User: The target is an HTH cro/C1-type domain-containing protein.

Target sequence: MKTLKELRTDYGLTQEELGELFKVSSRTIQNMEKDSTNIKDSLLSKYMNAFNVKYDDIFLGNEYENFVFMNNKKKSIILAFKEKERQTT

Starting nanobody, numbered sequentially along its chain: QVQLVESGGGMVQPGGSLRLSCAASGFTFSDYRMHWVRRAPGKGPEWVSTIGEDGISTYYADSVKGRFTISRDNAKNTLYLQMNSLKPEDTALYYCAKTSGNGGPYVEFFAYWGQGTQVTVSS

All structures and outcomes here are computed predictions for the binding interface, not measurements.

What happens with tyrosine in place of the binder's Ser57, tryptophan in place of Tyr59 and leucine in place of Phe109?

Advisor: This candidate scores about level with the starting design, which is kept. In CDR2, both new rings pack against target Asp41 without the old hydrogen bonds, and Trp59 also reaches target Leu44 and Met48. In CDR3, Leu109 loses target Val68. Binder Arg33 gains a salt bridge to Asp41, but binder Glu53 brings a like charge near it. Gains and losses may cancel.

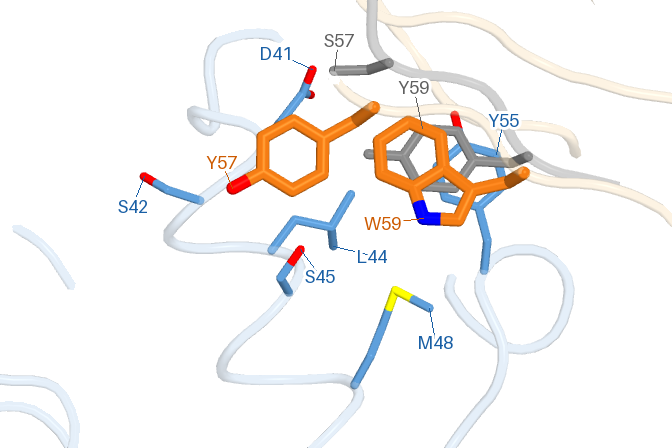
Tyr57 and Trp59 near target Asp41, Leu44, Met48 and Tyr55, with old side chains gray, new ones orange and target residues blue. These views use one predicted model apiece and draw its polar contacts as dashes; the description keeps to bonds found in a majority of the models.

User: What about proline in place of Gly104, serine in place of Pro105 and leucine in place of Glu108?

Advisor: These CDR3 mutations score far below the start, with no reliable pose. Gly104 had a backbone hydrogen bond to target Leu60, Pro105 lay against target Tyr55 and Asp56, and Glu108 only grazed the target. Moving a rigid proline may distort the loop.

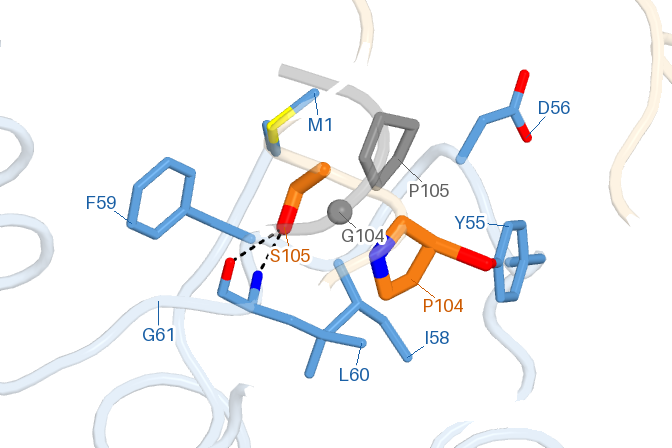
Pro104 and Ser105 with target Tyr55, Asp56 and Leu60.

User: And isoleucine in place of Met34?

Advisor: It is computed to be strongly favorable, and Ile34 is carried forward. Neither side chain at this CDR1 position steadily touches the target, so contacts don't explain the gain. Position 34 usually faces a nanobody's core, where isoleucine might help position the neighboring Arg33.

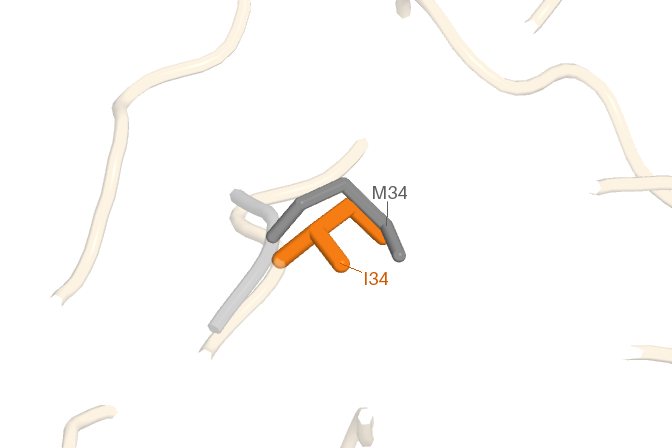
Isoleucine in place of Met34, with no target residue close enough to draw.

User: How does arginine in place of Asn102 fare?

Advisor: It scores far below the best design so far. This CDR3 asparagine only brushes target Thr37 and Asn38, whereas arginine hydrogen-bonds to Asn38. That contact doesn't account for the loss; the added length or charge may suit the loop poorly.

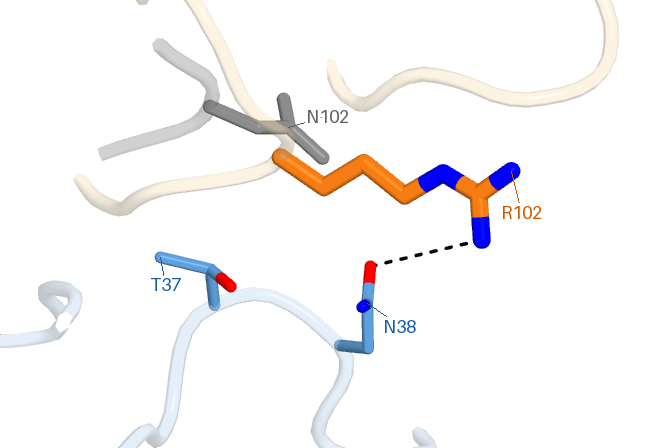
Arginine in place of Asn102, beside target Thr37 and Asn38.

User: What does asparagine in place of Gly103 do?

Advisor: The mutation is computed to be strongly unfavorable. Where glycine hardly meets the target, asparagine hydrogen-bonds to target Glu65 and the Leu60 backbone. However, binder Phe109 loses its packing against target Val68 and Phe69, which may cost more than the polar contacts return.

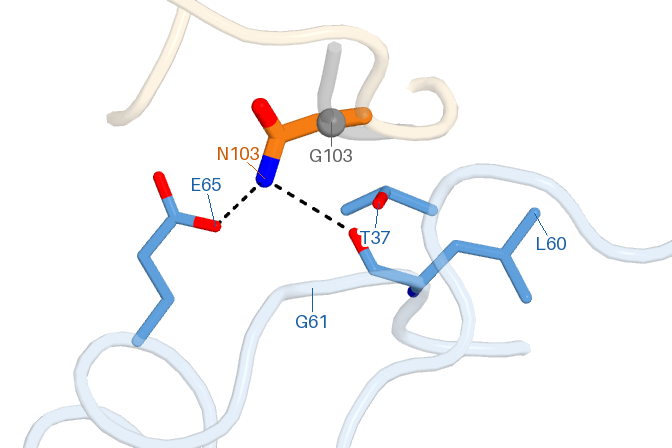
Asparagine in place of Gly103, near target Leu60 and Glu65.

User: And threonine in place of Arg33?

Advisor: This scores far below the best design so far, and its placement on the target is uncertain. Arginine reaches from CDR1 to hydrogen-bond with the backbone of target Thr37, and threonine is probably too short to do so.

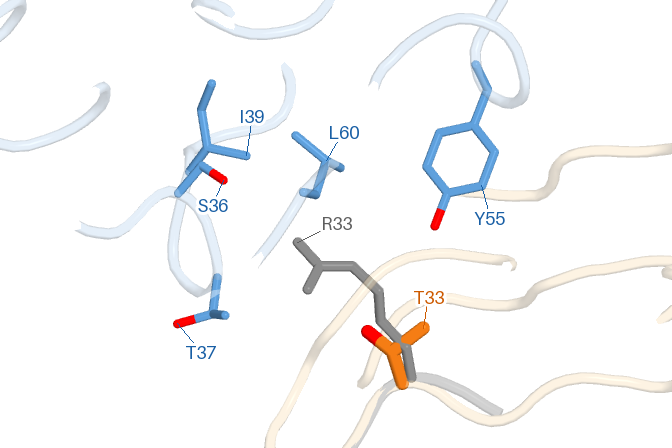
Threonine in place of Arg33, with target Thr37 and Ile39.

User: What about glycine in place of Arg33, isoleucine in place of Tyr59 and histidine in place of Ser100?

Advisor: Together they are computed to be highly unfavorable, and no dependable pose emerges. The side chains that hydrogen-bond to target Thr37 and Asp41 are both gone. That seems a likelier cause than replacing Ser100, which only skims target Glu65.

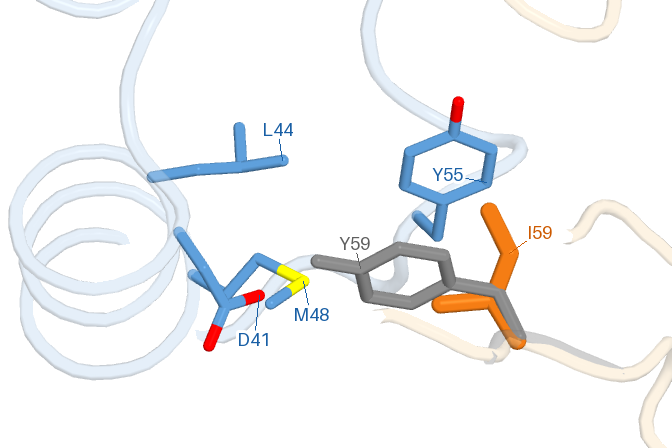
Ile59, laid onto the earlier pose, near target Asp41 and Tyr55.

User: How about valine in place of Thr50, leucine in place of Gly104 and methionine in place of Tyr106?

Advisor: The candidate scores far below the best design so far, and its pose shifts. Val50 in CDR2 still rests on target Tyr55, but Leu104 trades the backbone bond to target Leu60 for packing on Met1. Met106 loses tyrosine's packing against target Met1, Phe59 and Phe69, and binder Pro105 leaves target Tyr55 and Asp56. CDR3 appears unseated, though no single mutation can be blamed.

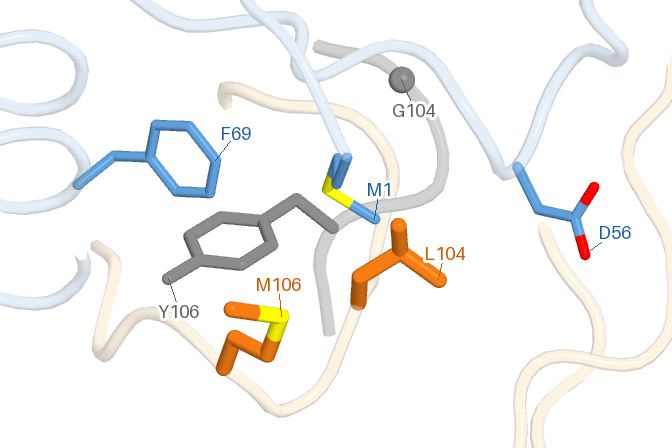
Leu104 and Met106 near target Met1, Asp56 and Phe69, with the old binder laid onto the new pose.

User: And arginine in place of Tyr59?

Advisor: Arginine is computed to be very unfavorable, leaving no trustworthy pose. Tyrosine both hydrogen-bonds to target Asp41 and packs against target Tyr55. Although arginine could in principle pair with the aspartate, it probably cannot stand in for the ring.

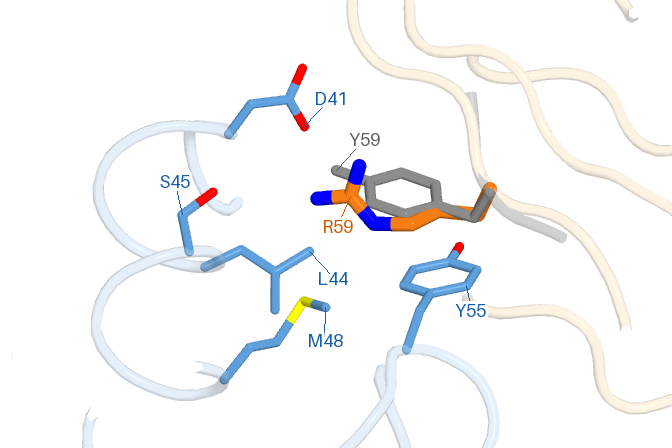
Arginine in place of Tyr59, with target Asp41, Met48 and Tyr55.

User: What comes of valine in place of Arg33, glutamine in place of Asn102 and leucine in place of Pro105?

Advisor: They score far below the best design so far, and the binder cannot be placed with confidence. Removing Arg33's bond to target Thr37, or Pro105's fit against target Tyr55 and Asp56, could be responsible, but the effects aren't separated.

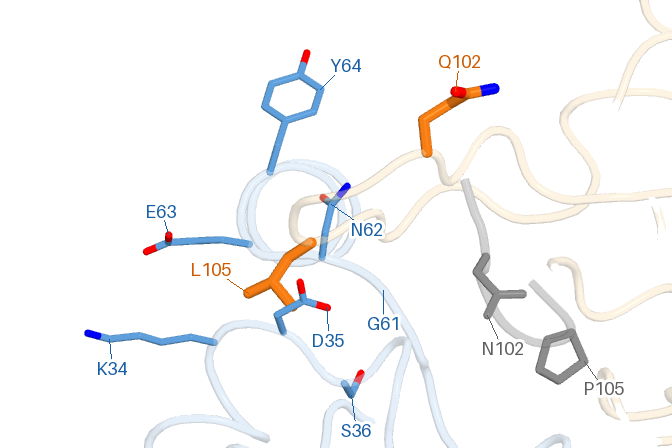
Gln102 and Leu105, laid onto the earlier pose, with target Lys34 to Ser36 and Gly61 to Tyr64.

User: And serine in place of Gly103?

Advisor: Serine is computed to be unfavorable. It keeps glycine's faint contacts with target Thr37 and Leu60 and adds equally faint ones with Gly61 and Glu65. These don't explain the drop.

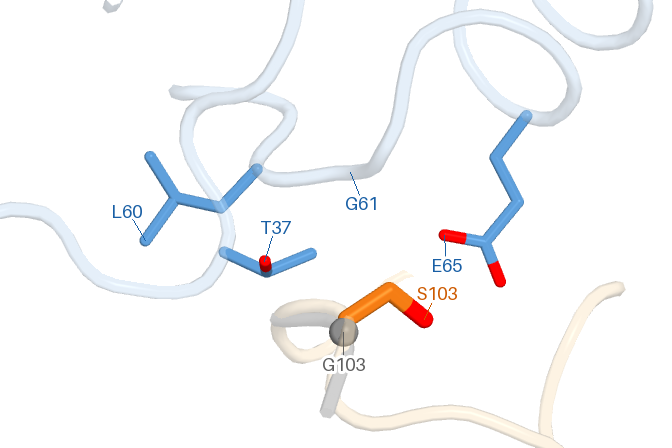
Serine in place of Gly103, near target Thr37, Leu60, Gly61 and Glu65.

User: What about isoleucine in place of Arg33, aspartate in place of Asn102 and histidine in place of Tyr106?

Advisor: This combination scores far below the best design so far, without a reliable pose. Isoleucine cannot supply arginine's hydrogen bond, and histidine offers target Phe59 and Phe69 a smaller, more polar ring. Either could matter, as could the new charge at 102.

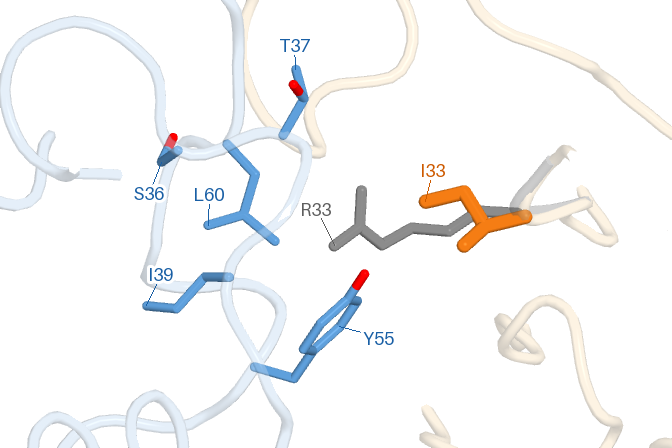
Ile33, laid onto the earlier pose, near target Thr37 and Ile39.

User: How does tyrosine in place of Phe109 do?

Advisor: It is computed to be strongly unfavorable. The ring keeps target Phe59 and Phe69 but loses Glu65 and Val68. Binder Tyr106 also leaves Phe69, gaining hydrogen bonds to the target backbone at Ile58 and Leu60. The added hydroxyl seems to disturb how both rings sit on this largely hydrophobic patch.

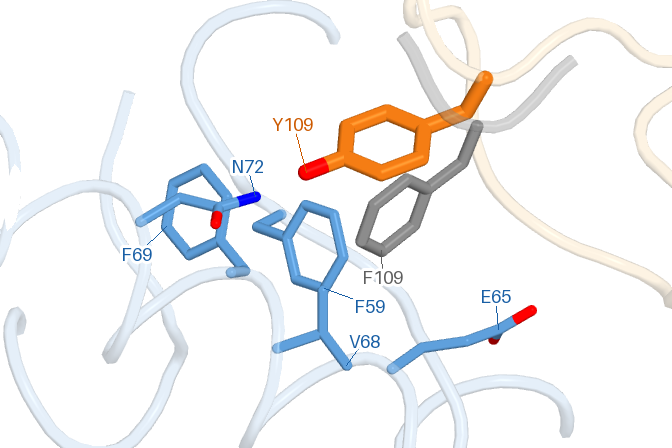
Tyrosine in place of Phe109, with target Phe59, Glu65, Val68 and Phe69.

User: And isoleucine in place of Thr50, valine in place of Tyr59 and leucine in place of Phe109?

Advisor: The candidate scores far below the best design so far, with no convincing pose. It alters a contact with target Tyr55 at position 50 and removes the rings facing target Asp41 and Phe59. Leu109 was tolerated alongside Tyr57 and Trp59, so suspicion falls more on Val59 or Ile50.

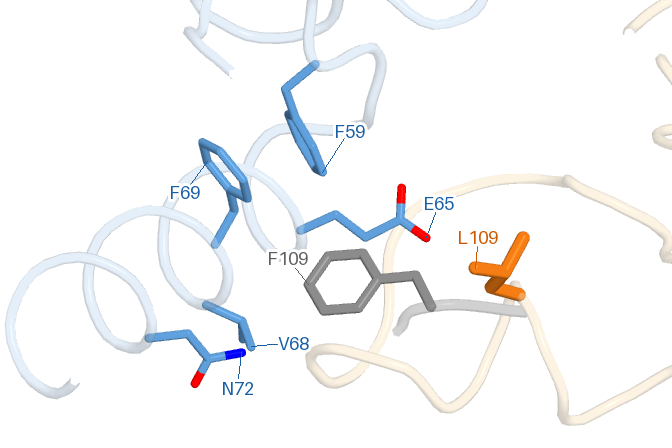
Leu109, laid onto the earlier pose, near target Phe59, Val68 and Phe69.

User: What about glycine in place of Thr99, alanine in place of Ser100 and asparagine in place of Gly103?

Advisor: This scores above the best design so far, and all three mutations are carried forward. Positions 99 and 100 give up marginal contacts with target Glu65, and Asn103 hydrogen-bonds to it. Binder Arg33 adds a bond to the backbone of target Ile39, and binder Asn102 settles against target Thr37. Phe109 keeps the packing it lost with Asn103 alone, suggesting that the smaller residues help CDR3 accommodate the asparagine.

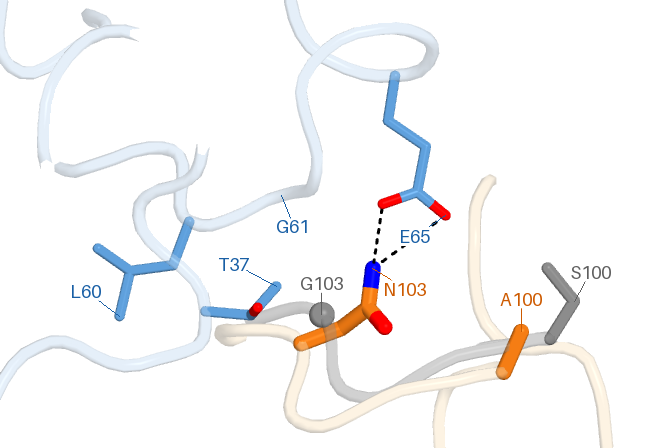
Ala100 and Asn103 with target Thr37, Leu60 and Glu65.

User: And aspartate in place of Glu53?

Advisor: The mutation is computed to be favorable and is kept. This CDR2 position still holds a negative charge near target Asp41, and binder Ser57 loses its hydrogen bond to that residue. A shorter side chain might ease repulsion, but the contacts don't show why it helps.

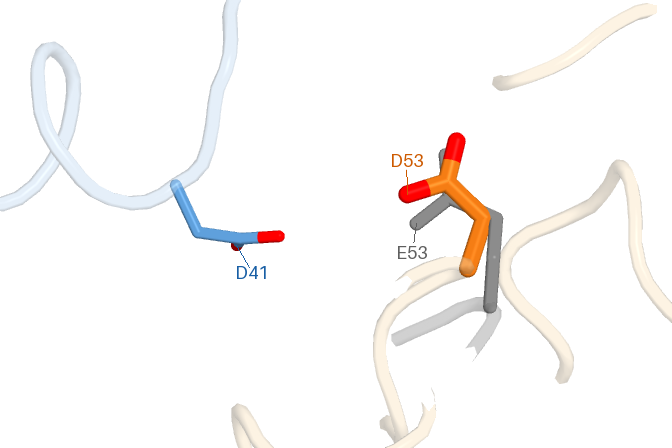
Aspartate in place of Glu53, beside target Asp41.

User: Which design is best overall?

Advisor: The one carrying Ile34, Asp53, Gly99, Ala100 and Asn103 scores far above the start, and its interface is predicted with confidence.

Final sequence: QVQLVESGGGMVQPGGSLRLSCAASGFTFSDYRIHWVRRAPGKGPEWVSTIGDDGISTYYADSVKGRFTISRDNAKNTLYLQMNSLKPEDTALYYCAKGAGNNGPYVEFFAYWGQGTQVTVSS

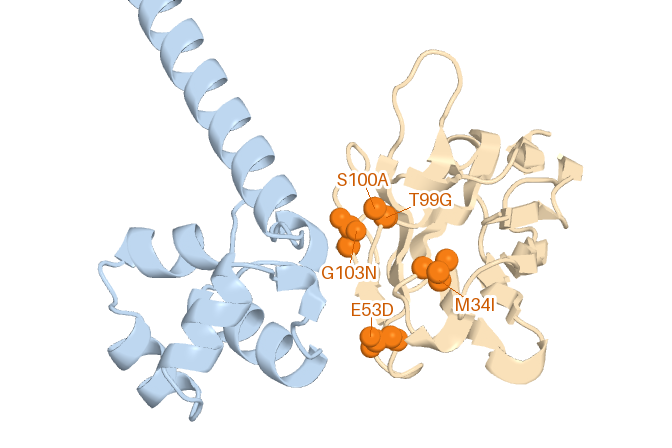
The final complex, target pale blue and binder pale orange, with side chains that differ from the start as orange spheres.

User: What does this target want from a binder?

Advisor: The predictions favor aromatic rings on two patches: binder Tyr106 and Phe109 against target Phe59 and Phe69, and binder Tyr59 against target Met48 and Tyr55, hydrogen-bonded to Asp41. They also favor a long hydrogen-bond donor, Arg33, reaching the target backbone at Thr37 and Ile39, and the binder's Gly104 and Pro105 fitting against target Leu60, Tyr55 and Asp56. In the framework, Trp47 packs on target Tyr55 and Asp62 forms a salt bridge with target Lys54, though neither is varied.

The computed gains come from modest changes around that core: Ile34, Asp53, and Asn103 together with small residues at 99 and 100. The predictions argue against shortening Arg33, removing the ring at 59, adding a hydroxyl at 109, placing arginine at 102 or enlarging Gly103 on its own. New hydrogen bonds appear to be a poor trade when the aromatic packing loosens.